# Side-chain changes in a minibinder against FliS

The target was the flagellar secretion chaperone FliS from unclassified Bacillota.

Target sequence: MYTAVYARHAAQQYKTTQVQTANPADLVVMMYDGAIRFIRQGISAIESADLQEAHRSLIRAQDIIAELDRVLDPRAGEIATNLAQLYDYVHRRLVEANVRKDVAPLQEVIGLLTELRDAWAQIARGEGGAGGGGHDRA

Starting binder sequence: MSIQKRIKERLKELYEIGKALDELGKSGLLSPSAKSRFIRRAVEILNATDDAIDEDPSFLSMEDDDDDISLDELYKRFIRIALEVARH

Folding the sequences together gives this model.
């Protein structure tokens, strides 16, 4: 338990109290942040000609996207279909960037993932009107 | 104990818990409170792991050749099981 972190954020305890029962959206936000982190590491590695690290970083980003795709809920209908298509696009751009060592597709993917991350972060905080959080019925 | 070893041990522990909770979820027996507590713990360890990666981009690649699984592979498997549990 990271007690000091919680104590320093006690002034924000209203939000912390609202998330005492963990919100799956927080996990999804972390997955997007992780993918973006690995893509930025891939860009840095390409720019410094560290091609082994570029490859490893971009594969890690691809793996995160694959896991997000795997857990898409088919009951969400068109939303799930649209996300699957976007994840397929992101995957293809990551592969292309890795093969060509080209940072331009990576910058594009960061933008797309950032928009998705921001949307999930709003859900995690309850700002998007999803106050029920779907997952907390205890 | 090093930060890498602490994170690896915590990921292993939570990975095993996650596998058990995933099986309960498949059987309809996963309580919302058990799920929520696991997700909180998952977020905490992933945040610590991400902080370590931010400080050292080679963090996941650091070899500690003392068992069957690398930190890199464990992190990947943990992400998978955490998302599966969250889906239930």
């Amino acid at each position: 338990m990271y007690t000091a972190v919680y104590a320093r954020h006690a002034a924000q305890q209203y939000k912390t109290t609202q998330v005492q029962t963990a919100n799956p959206a927080d996990l999804v936000v972390m997955m997007y942040d992780g993918a973006i982190r690995f893509i930025r590491q891939g860009i840095s590695a390409i720019e410094s000609a560290d091609l082994q690290e570029a490859h490893r970083s971009l594969i890690r980003a691809q793996d995160i996207i694959a896991e997000l795709d795997r857990v898409l809920d088919p009951r969400a209908g068109e939303i799930a279909t649209n996300l699957a298509q976007l994840y397929d696009y992101v995957h293809r751009r990551l592969v292309e960037a890795n093969v060509r060592k080209d940072v331009a597709p990576l910058q594009e993917v960061i933008g797309l993932l950032t928009e998705l991350r921001d949307a999930w972060a709003q859900i995690a905080r309850g700002e998007g009107g999803a106050g029920g959080g779907g997952h907390d019925r205890a | 104990m090093s930060i890498q070893k602490r994170i690896k041990e915590r990921l292993k522990e939570l990975y095993e818990i996650g596998k058990a909770l995933d099986e309960l979820g498949k059987s309809g027996l996963l309580s919302p409170s058990a799920k929520s507590r696991f997700i909180r713990r998952a977020v905490e360890i992933l945040n610590a792991t991400d902080d370590a990666i931010d400080e050292d981009p080679s963090f996941l690649s650091m070899e500690d050749d003392d068992d069957d699984i690398s930190l890199d592979e464990l992190y990947k498997r943990f992400i998978r099981i955490a998302l599966e549990v969250a889906r239930h």

All structures were computed, and every gain, loss or lack of change was likewise predicted rather than measured.

## Helix 2 away from the target

The first mutant carried threonine in place of the binder's Ala34, and predicted binding was stronger than for the starting design. Neither side chain at this helix 2 position made a lasting contact with the target, so the contacts did not explain the gain. Thr34 was kept, and this mutant became the reference, the design on which further mutations were made and judged.

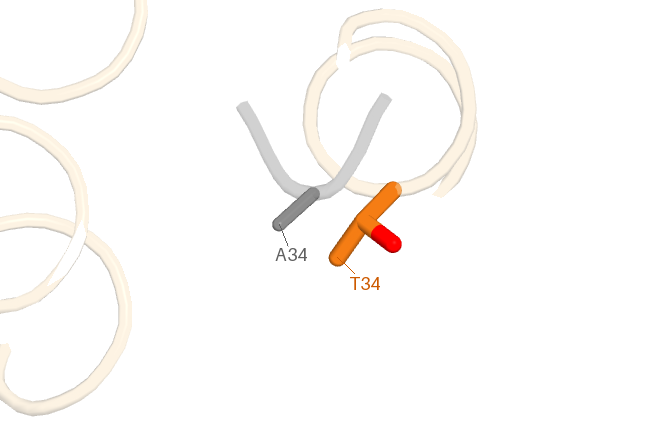
Threonine in place of binder Ala34, with the old side chain gray and the new one orange; target residues, blue in the close-ups, are here too distant to be drawn. Dashes in these pictures mark polar contacts in a single prediction; the discussion ignores those that don't recur across predictions.

## The contact faces of helices 2 and 3

Isoleucine in place of Leu83, in binder helix 3, was computed to be highly unfavorable. The leucine had nestled among the target's Leu27, Met31, Glu67, Leu68 and Val71, whereas the mutant could not be placed reliably on the target. Isoleucine is just as large but branches closer to the backbone, which suggested that this mostly nonpolar site was sensitive to shape. Leu83 stayed.

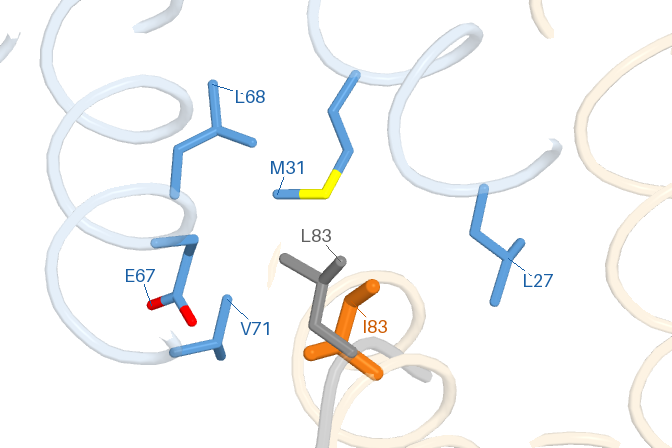
Isoleucine in place of binder Leu83, with target Leu27, Met31, Glu67, Leu68 and Val71.

With lysine in place of Leu46 in binder helix 2, predicted affinity decreased sharply. Leucine had rested against the target's Met30, and no dependable binding geometry emerged for the mutant. A likely reason was the cost of drawing a charged amino group out of water and onto a nonpolar surface. The mutation was discarded.

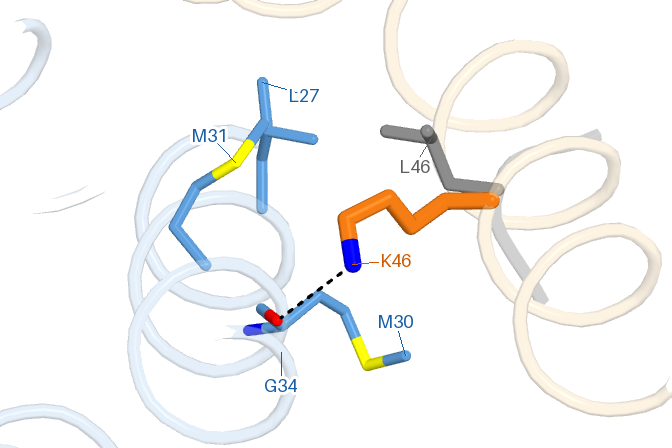
Lysine in place of binder Leu46, with target Leu27, Met30, Met31 and Gly34.

The next mutant combined asparagine in place of Ser36, tryptophan in place of Arg80 and arginine in place of Glu84, and it was far inferior by the score. In the reference, binder Arg80 formed a salt bridge from helix 3 to target Glu67, despite lying against the like-charged target Arg70. Binder Ser36 and Glu84 only grazed the target. Losing the bridge may have mattered, but the mutant's placement was uncertain and no single mutation could be blamed. None was kept.

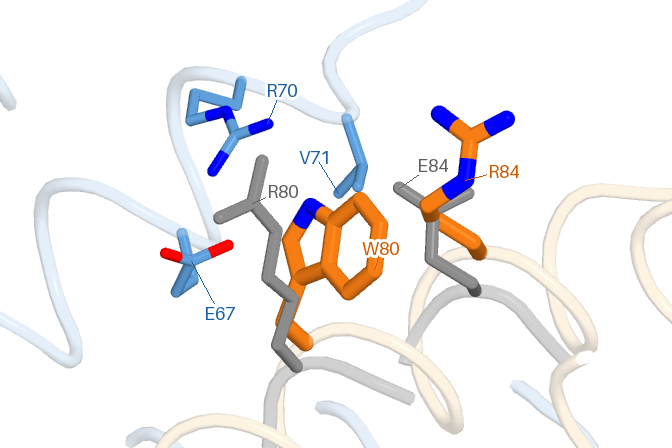
Tryptophan in place of binder Arg80 and arginine in place of Glu84, with target Glu67, Arg70 and Val71.

Serine in place of Asp54, phenylalanine in place of Leu60 and lysine in place of Arg80 were together predicted to destabilize the complex severely. Binder Asp54 and Arg80 had formed salt bridges with target Arg37 and Glu67, respectively, while Leu60, in the loop between helices 2 and 3, had touched target Phe38 and Arg60. Serine removed a charge and lysine shortened the reach of another, but without a trustworthy model of the complex the cause remained open. The reference was unchanged.

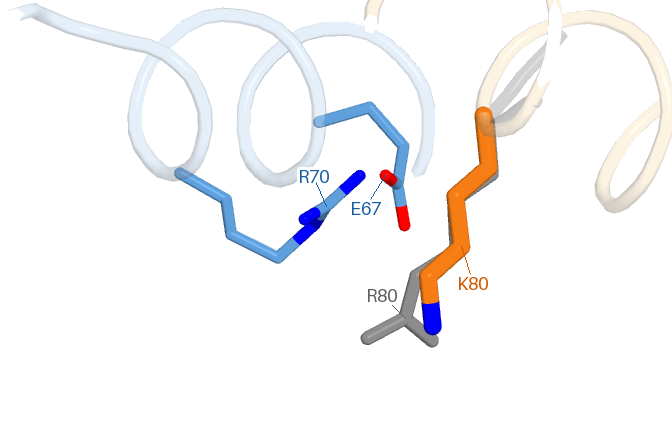
Lysine in place of binder Arg80, with target Glu67 and Arg70.

Predicted binding was much weaker with methionine in place of Val43 in binder helix 2. The compact valine had fitted against target Asp26, Leu27 and Met30, and the mutant found no convincing position on the target. The longer side chain may have been hard to accommodate among the binder neighbors it had in this reference, although no contacts were available to confirm this. Valine was retained.

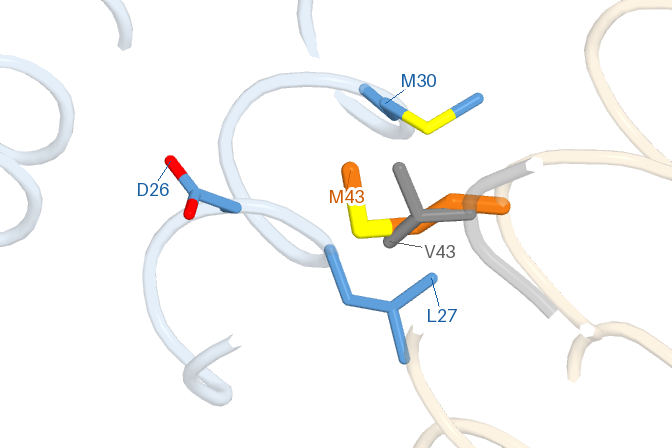
Methionine in place of binder Val43, with target Asp26, Leu27 and Met30.

A mutant with phenylalanine in place of Ser36, tryptophan in place of Asp72 and isoleucine in place of Ala86 showed a large decrease in predicted affinity. Where the small residues had only brushed the target, Phe36 met target Pro24, and Ile86 met target Pro24 and Leu27. Trp72 lay against target Phe38, Arg60 and Asp63, but gave up the aspartate's salt bridge to Arg60.

Elsewhere, binder Arg87 gained a hydrogen bond to the backbone of target Val71, while binder Tyr75 and Leu83 lost touch with target Phe38 and Leu27, respectively. The added bulk may have made new contacts at the expense of better ones. The set was dropped.

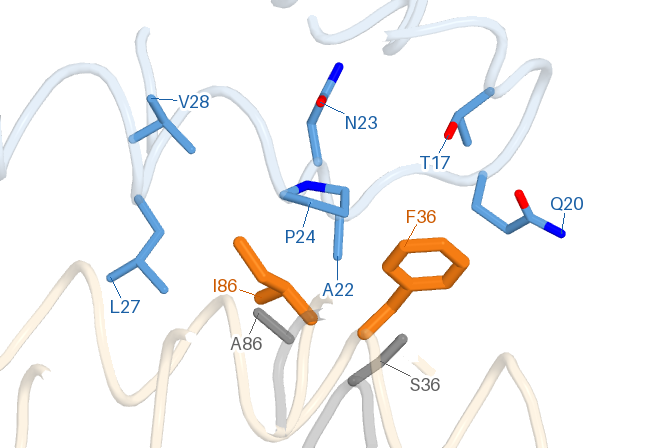
Phenylalanine in place of binder Ser36 and isoleucine in place of Ala86, with target residues including Ala22, Asn23, Pro24 and Leu27.

Lysine in place of Ala86, near the end of binder helix 3, was computed to be strongly unfavorable. Alanine had sat just within reach of target Pro24 and Leu27, and the mutant complex could not be modelled with confidence. That nonpolar corner probably offered little room for a long, charged side chain. Ala86 remained.

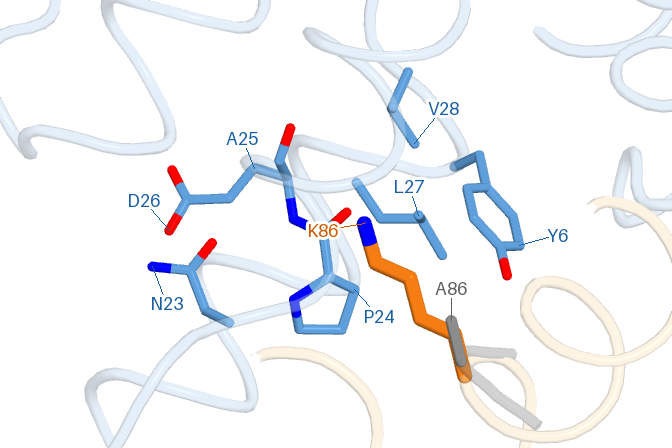
Lysine in place of binder Ala86, overlaid on the reference's pose, with target residues including Pro24, Asp26 and Leu27.

Methionine in place of Val43, tyrosine in place of Leu46 and arginine in place of Asn47, all in binder helix 2, made predicted binding far weaker. Met43 kept valine's target partners, Arg47 still touched target Met30, and Tyr46 reached target Met31 as well as Met30. Binder Ser36 gained a hydrogen bond to the backbone of target Ala22, and binder Ile39 met target Asn23. However, binder Leu60 parted from target Phe38, and binder Leu83 from target Leu27.

Met43 alone had been very costly in this reference, so the result said little about the other mutations. The mutant was set aside.

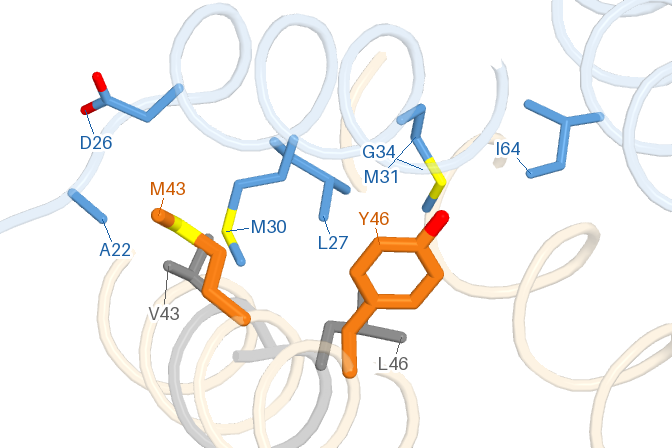
Methionine in place of binder Val43 and tyrosine in place of Leu46, with target residues including Asp26, Leu27, Met30 and Met31.

Leucine in place of Ile79, in binder helix 3, was predicted to destabilize the complex. Isoleucine had spanned target Met31 and Glu67, but leucine reached only Met31, and the neighboring binder Arg80 no longer leaned on target Arg70. New contacts from binder Ser36 and Ile39 to target Asn23 apparently did not compensate. The branching of isoleucine seemed to suit this site better, and Ile79 was kept.

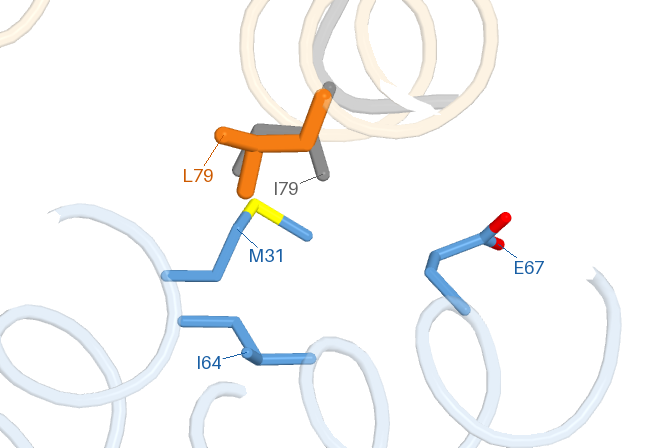
Leucine in place of binder Ile79, with target Met31, Ile64 and Glu67.

## Around target Arg37 and Phe38

The mutant with phenylalanine in place of Tyr75, in binder helix 3, was inferior by the score. Both rings lay against target Phe38, so the contacts gave no reason for the difference. The tyrosine hydroxyl may have suited a partly exposed position or supported the binder's own fold. Tyrosine stayed.

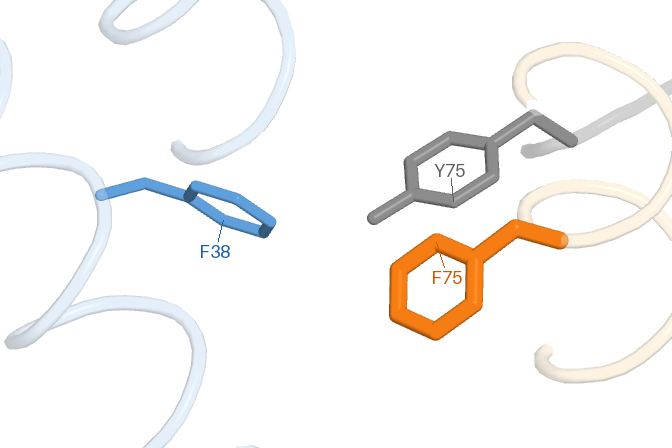
Phenylalanine in place of binder Tyr75, with target Phe38.

Predicted affinity decreased with alanine in place of Asp54 in binder helix 2. The aspartate had formed a salt bridge with target Arg37, which alanine scarcely reached, and binder Lys76 also lost its close fit against target Asp63. A negative charge opposite Arg37 thus appeared useful, consistent with the earlier mutant containing Ser54. Asp54 was retained.

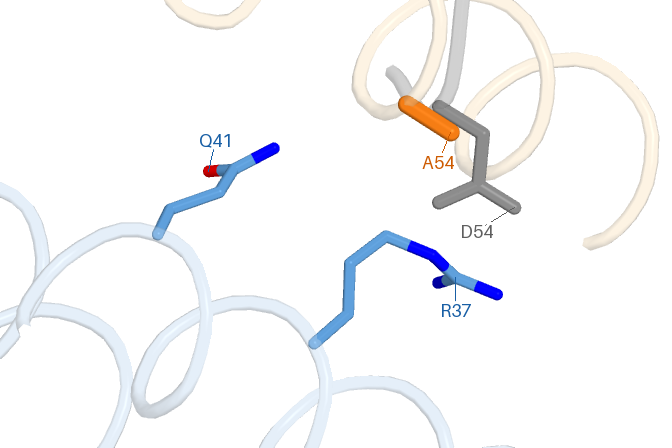
Alanine in place of binder Asp54, with target Arg37 and Gln41.

On its own, phenylalanine in place of Leu60 in the binder's loop was computed to be unfavorable. The ring touched target Phe38 and Arg60, as leucine had, but the adjacent binder Ser61 lost its hydrogen bond to Arg60. The larger, stiffer side chain may have shifted the loop. The reference kept leucine.

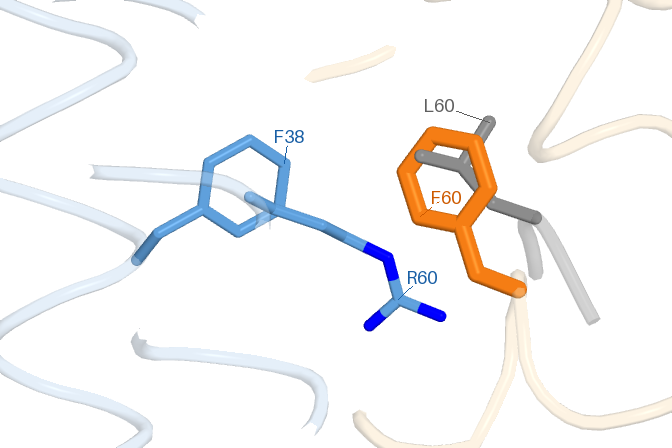
Phenylalanine in place of binder Leu60, with target Phe38 and Arg60.

## The target's methionines and the binder's loop

Glutamate in place of Ala20, phenylalanine in place of Leu46 and aspartate in place of Ser61 together increased predicted affinity greatly. Leu46 had touched only target Met30, whereas Phe46 covered target Leu27, Met30 and Met31, a nonpolar patch well suited to an aromatic ring. In the loop, serine's hydrogen bonds to target Arg56 and Arg60 became salt bridges from Asp61, although the like-charged target Glu53 lay nearby. Position 20, in helix 1, had no persistent target contact before or after.

Binder Ile79 also gained contact with target Ile64, while binder Lys76 ceased to rest against target Asp63. Both fuller nonpolar coverage and charge pairing plausibly contributed, but no mutant separated their effects. All three mutations were carried forward in the new reference.

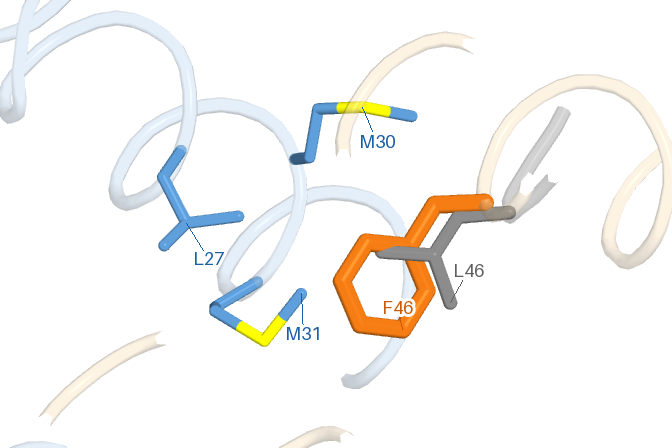
Phenylalanine in place of binder Leu46, with target Leu27, Met30 and Met31.

## Helix 1, behind the interface

Leucine in place of the binder's Ile3 left predicted binding essentially unchanged. Neither residue engaged the target steadily. Farther away, the backbone of binder Ile53 gained a hydrogen bond to target Gln41, and binder Ile39 lost contact with target Ala22, with no evident net effect. The mutation was not adopted.

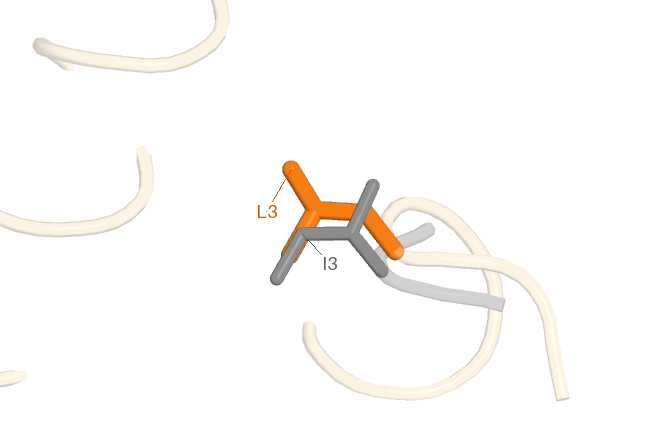
Leucine in place of binder Ile3, with no target residue near enough to be drawn.

Valine in place of the binder's Gln4 was computed to be about neutral. It exchanged a polar side chain for a nonpolar one, but neither had a regular partner on the target. Binder Ile39 again drew away from target Ala22, apparently at little cost. Gln4 stayed.

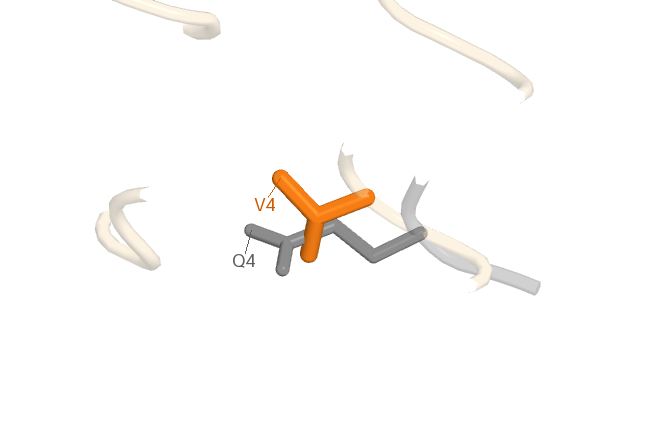
Valine in place of binder Gln4, with the target too distant to appear.

## Along the contact face of helix 2

With serine in place of the binder's Ile53, predicted binding was weaker. Isoleucine had lain against target Arg37 and Phe38, whereas Ser53 offered only a hydrogen bond from its backbone to target Gln41. A small polar side chain probably left the aromatic ring and the arginine's hydrocarbon stem uncovered. Isoleucine was retained.

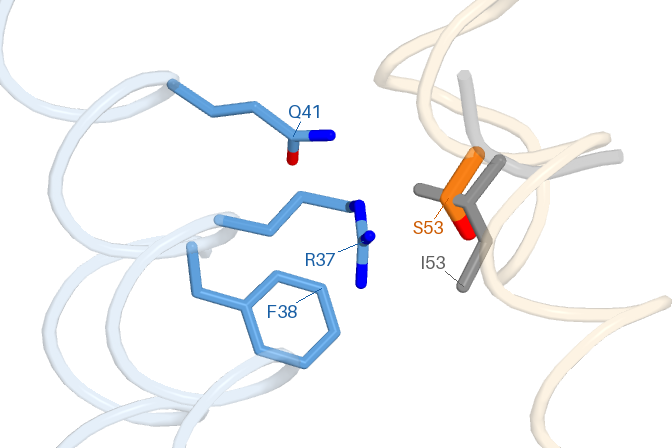
Serine in place of binder Ile53, with target Arg37, Phe38 and Gln41.

A mutant with glutamate in place of Ser33, methionine in place of Val43 and leucine in place of Ile53 was about level with the reference by the score. Position 33 made no steady target contact in either form, and Met43 touched target Asp26 and Met30, as valine did. Leu53 kept target Phe38 but lost Arg37, against which binder Asp54 also fitted less closely.

Methionine at position 43 had been very costly earlier, so its effect seemed to depend on the surrounding sequence, perhaps on Phe46 or the accompanying mutations. The reference was left as it was.

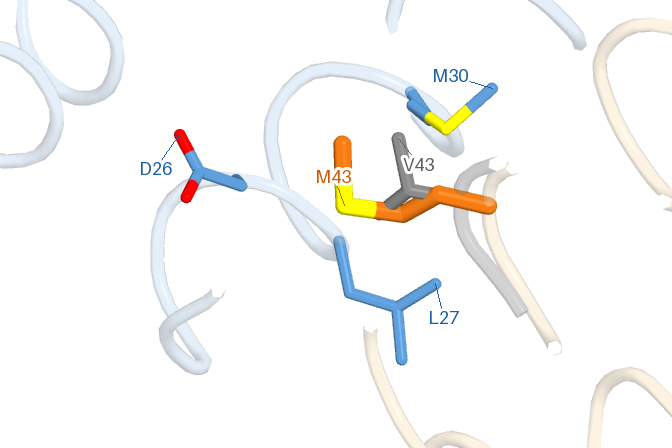
Methionine in place of binder Val43, with target Asp26, Leu27 and Met30.

## The interface as a whole

The best design carried threonine in place of Ala34, glutamate in place of Ala20, phenylalanine in place of Leu46 and aspartate in place of Ser61. Its predicted binding was far stronger than that of the starting design, and its interface was modelled with confidence.

Final binder sequence: MSIQKRIKERLKELYEIGKELDELGKSGLLSPSTKSRFIRRAVEIFNATDDAIDEDPSFLDMEDDDDDISLDELYKRFIRIALEVARH

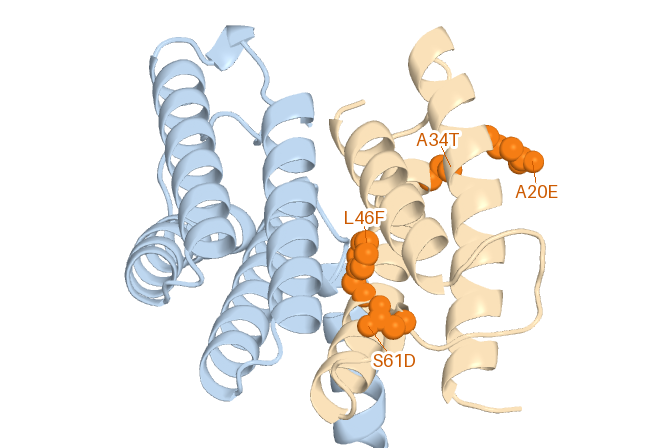
The whole final complex, with the target pale blue, the binder pale orange and the side chains that differ from the start as orange spheres.

The predictions favored closely fitted nonpolar side chains over the target's Leu27, Met30 and Met31. The binder supplied these with isoleucine at 79 and leucine at 83, neither replaceable by its isomer without cost, and with phenylalanine at 46, which arrived as part of the most favorable combination. Around target Phe38, the preferred binder residues were Ile53, Leu60 and Tyr75, although leucine at 53 was tolerated alongside other mutations.

At the borders of these patches, the predictions favored complementary charge: binder Asp50 and Asp54 opposite target Arg37, binder Asp61 opposite target Arg56 and Arg60, binder Asp72 opposite target Arg60, and binder Arg80 opposite target Glu67. Of these, only Asp54 was tested alone.

The computed results argued against lysine at binder positions 46 and 86, a small polar residue at 53, and added bulk that came at the price of a salt bridge. Valine was the safer choice at 43, where methionine was tolerated in only one sequence context.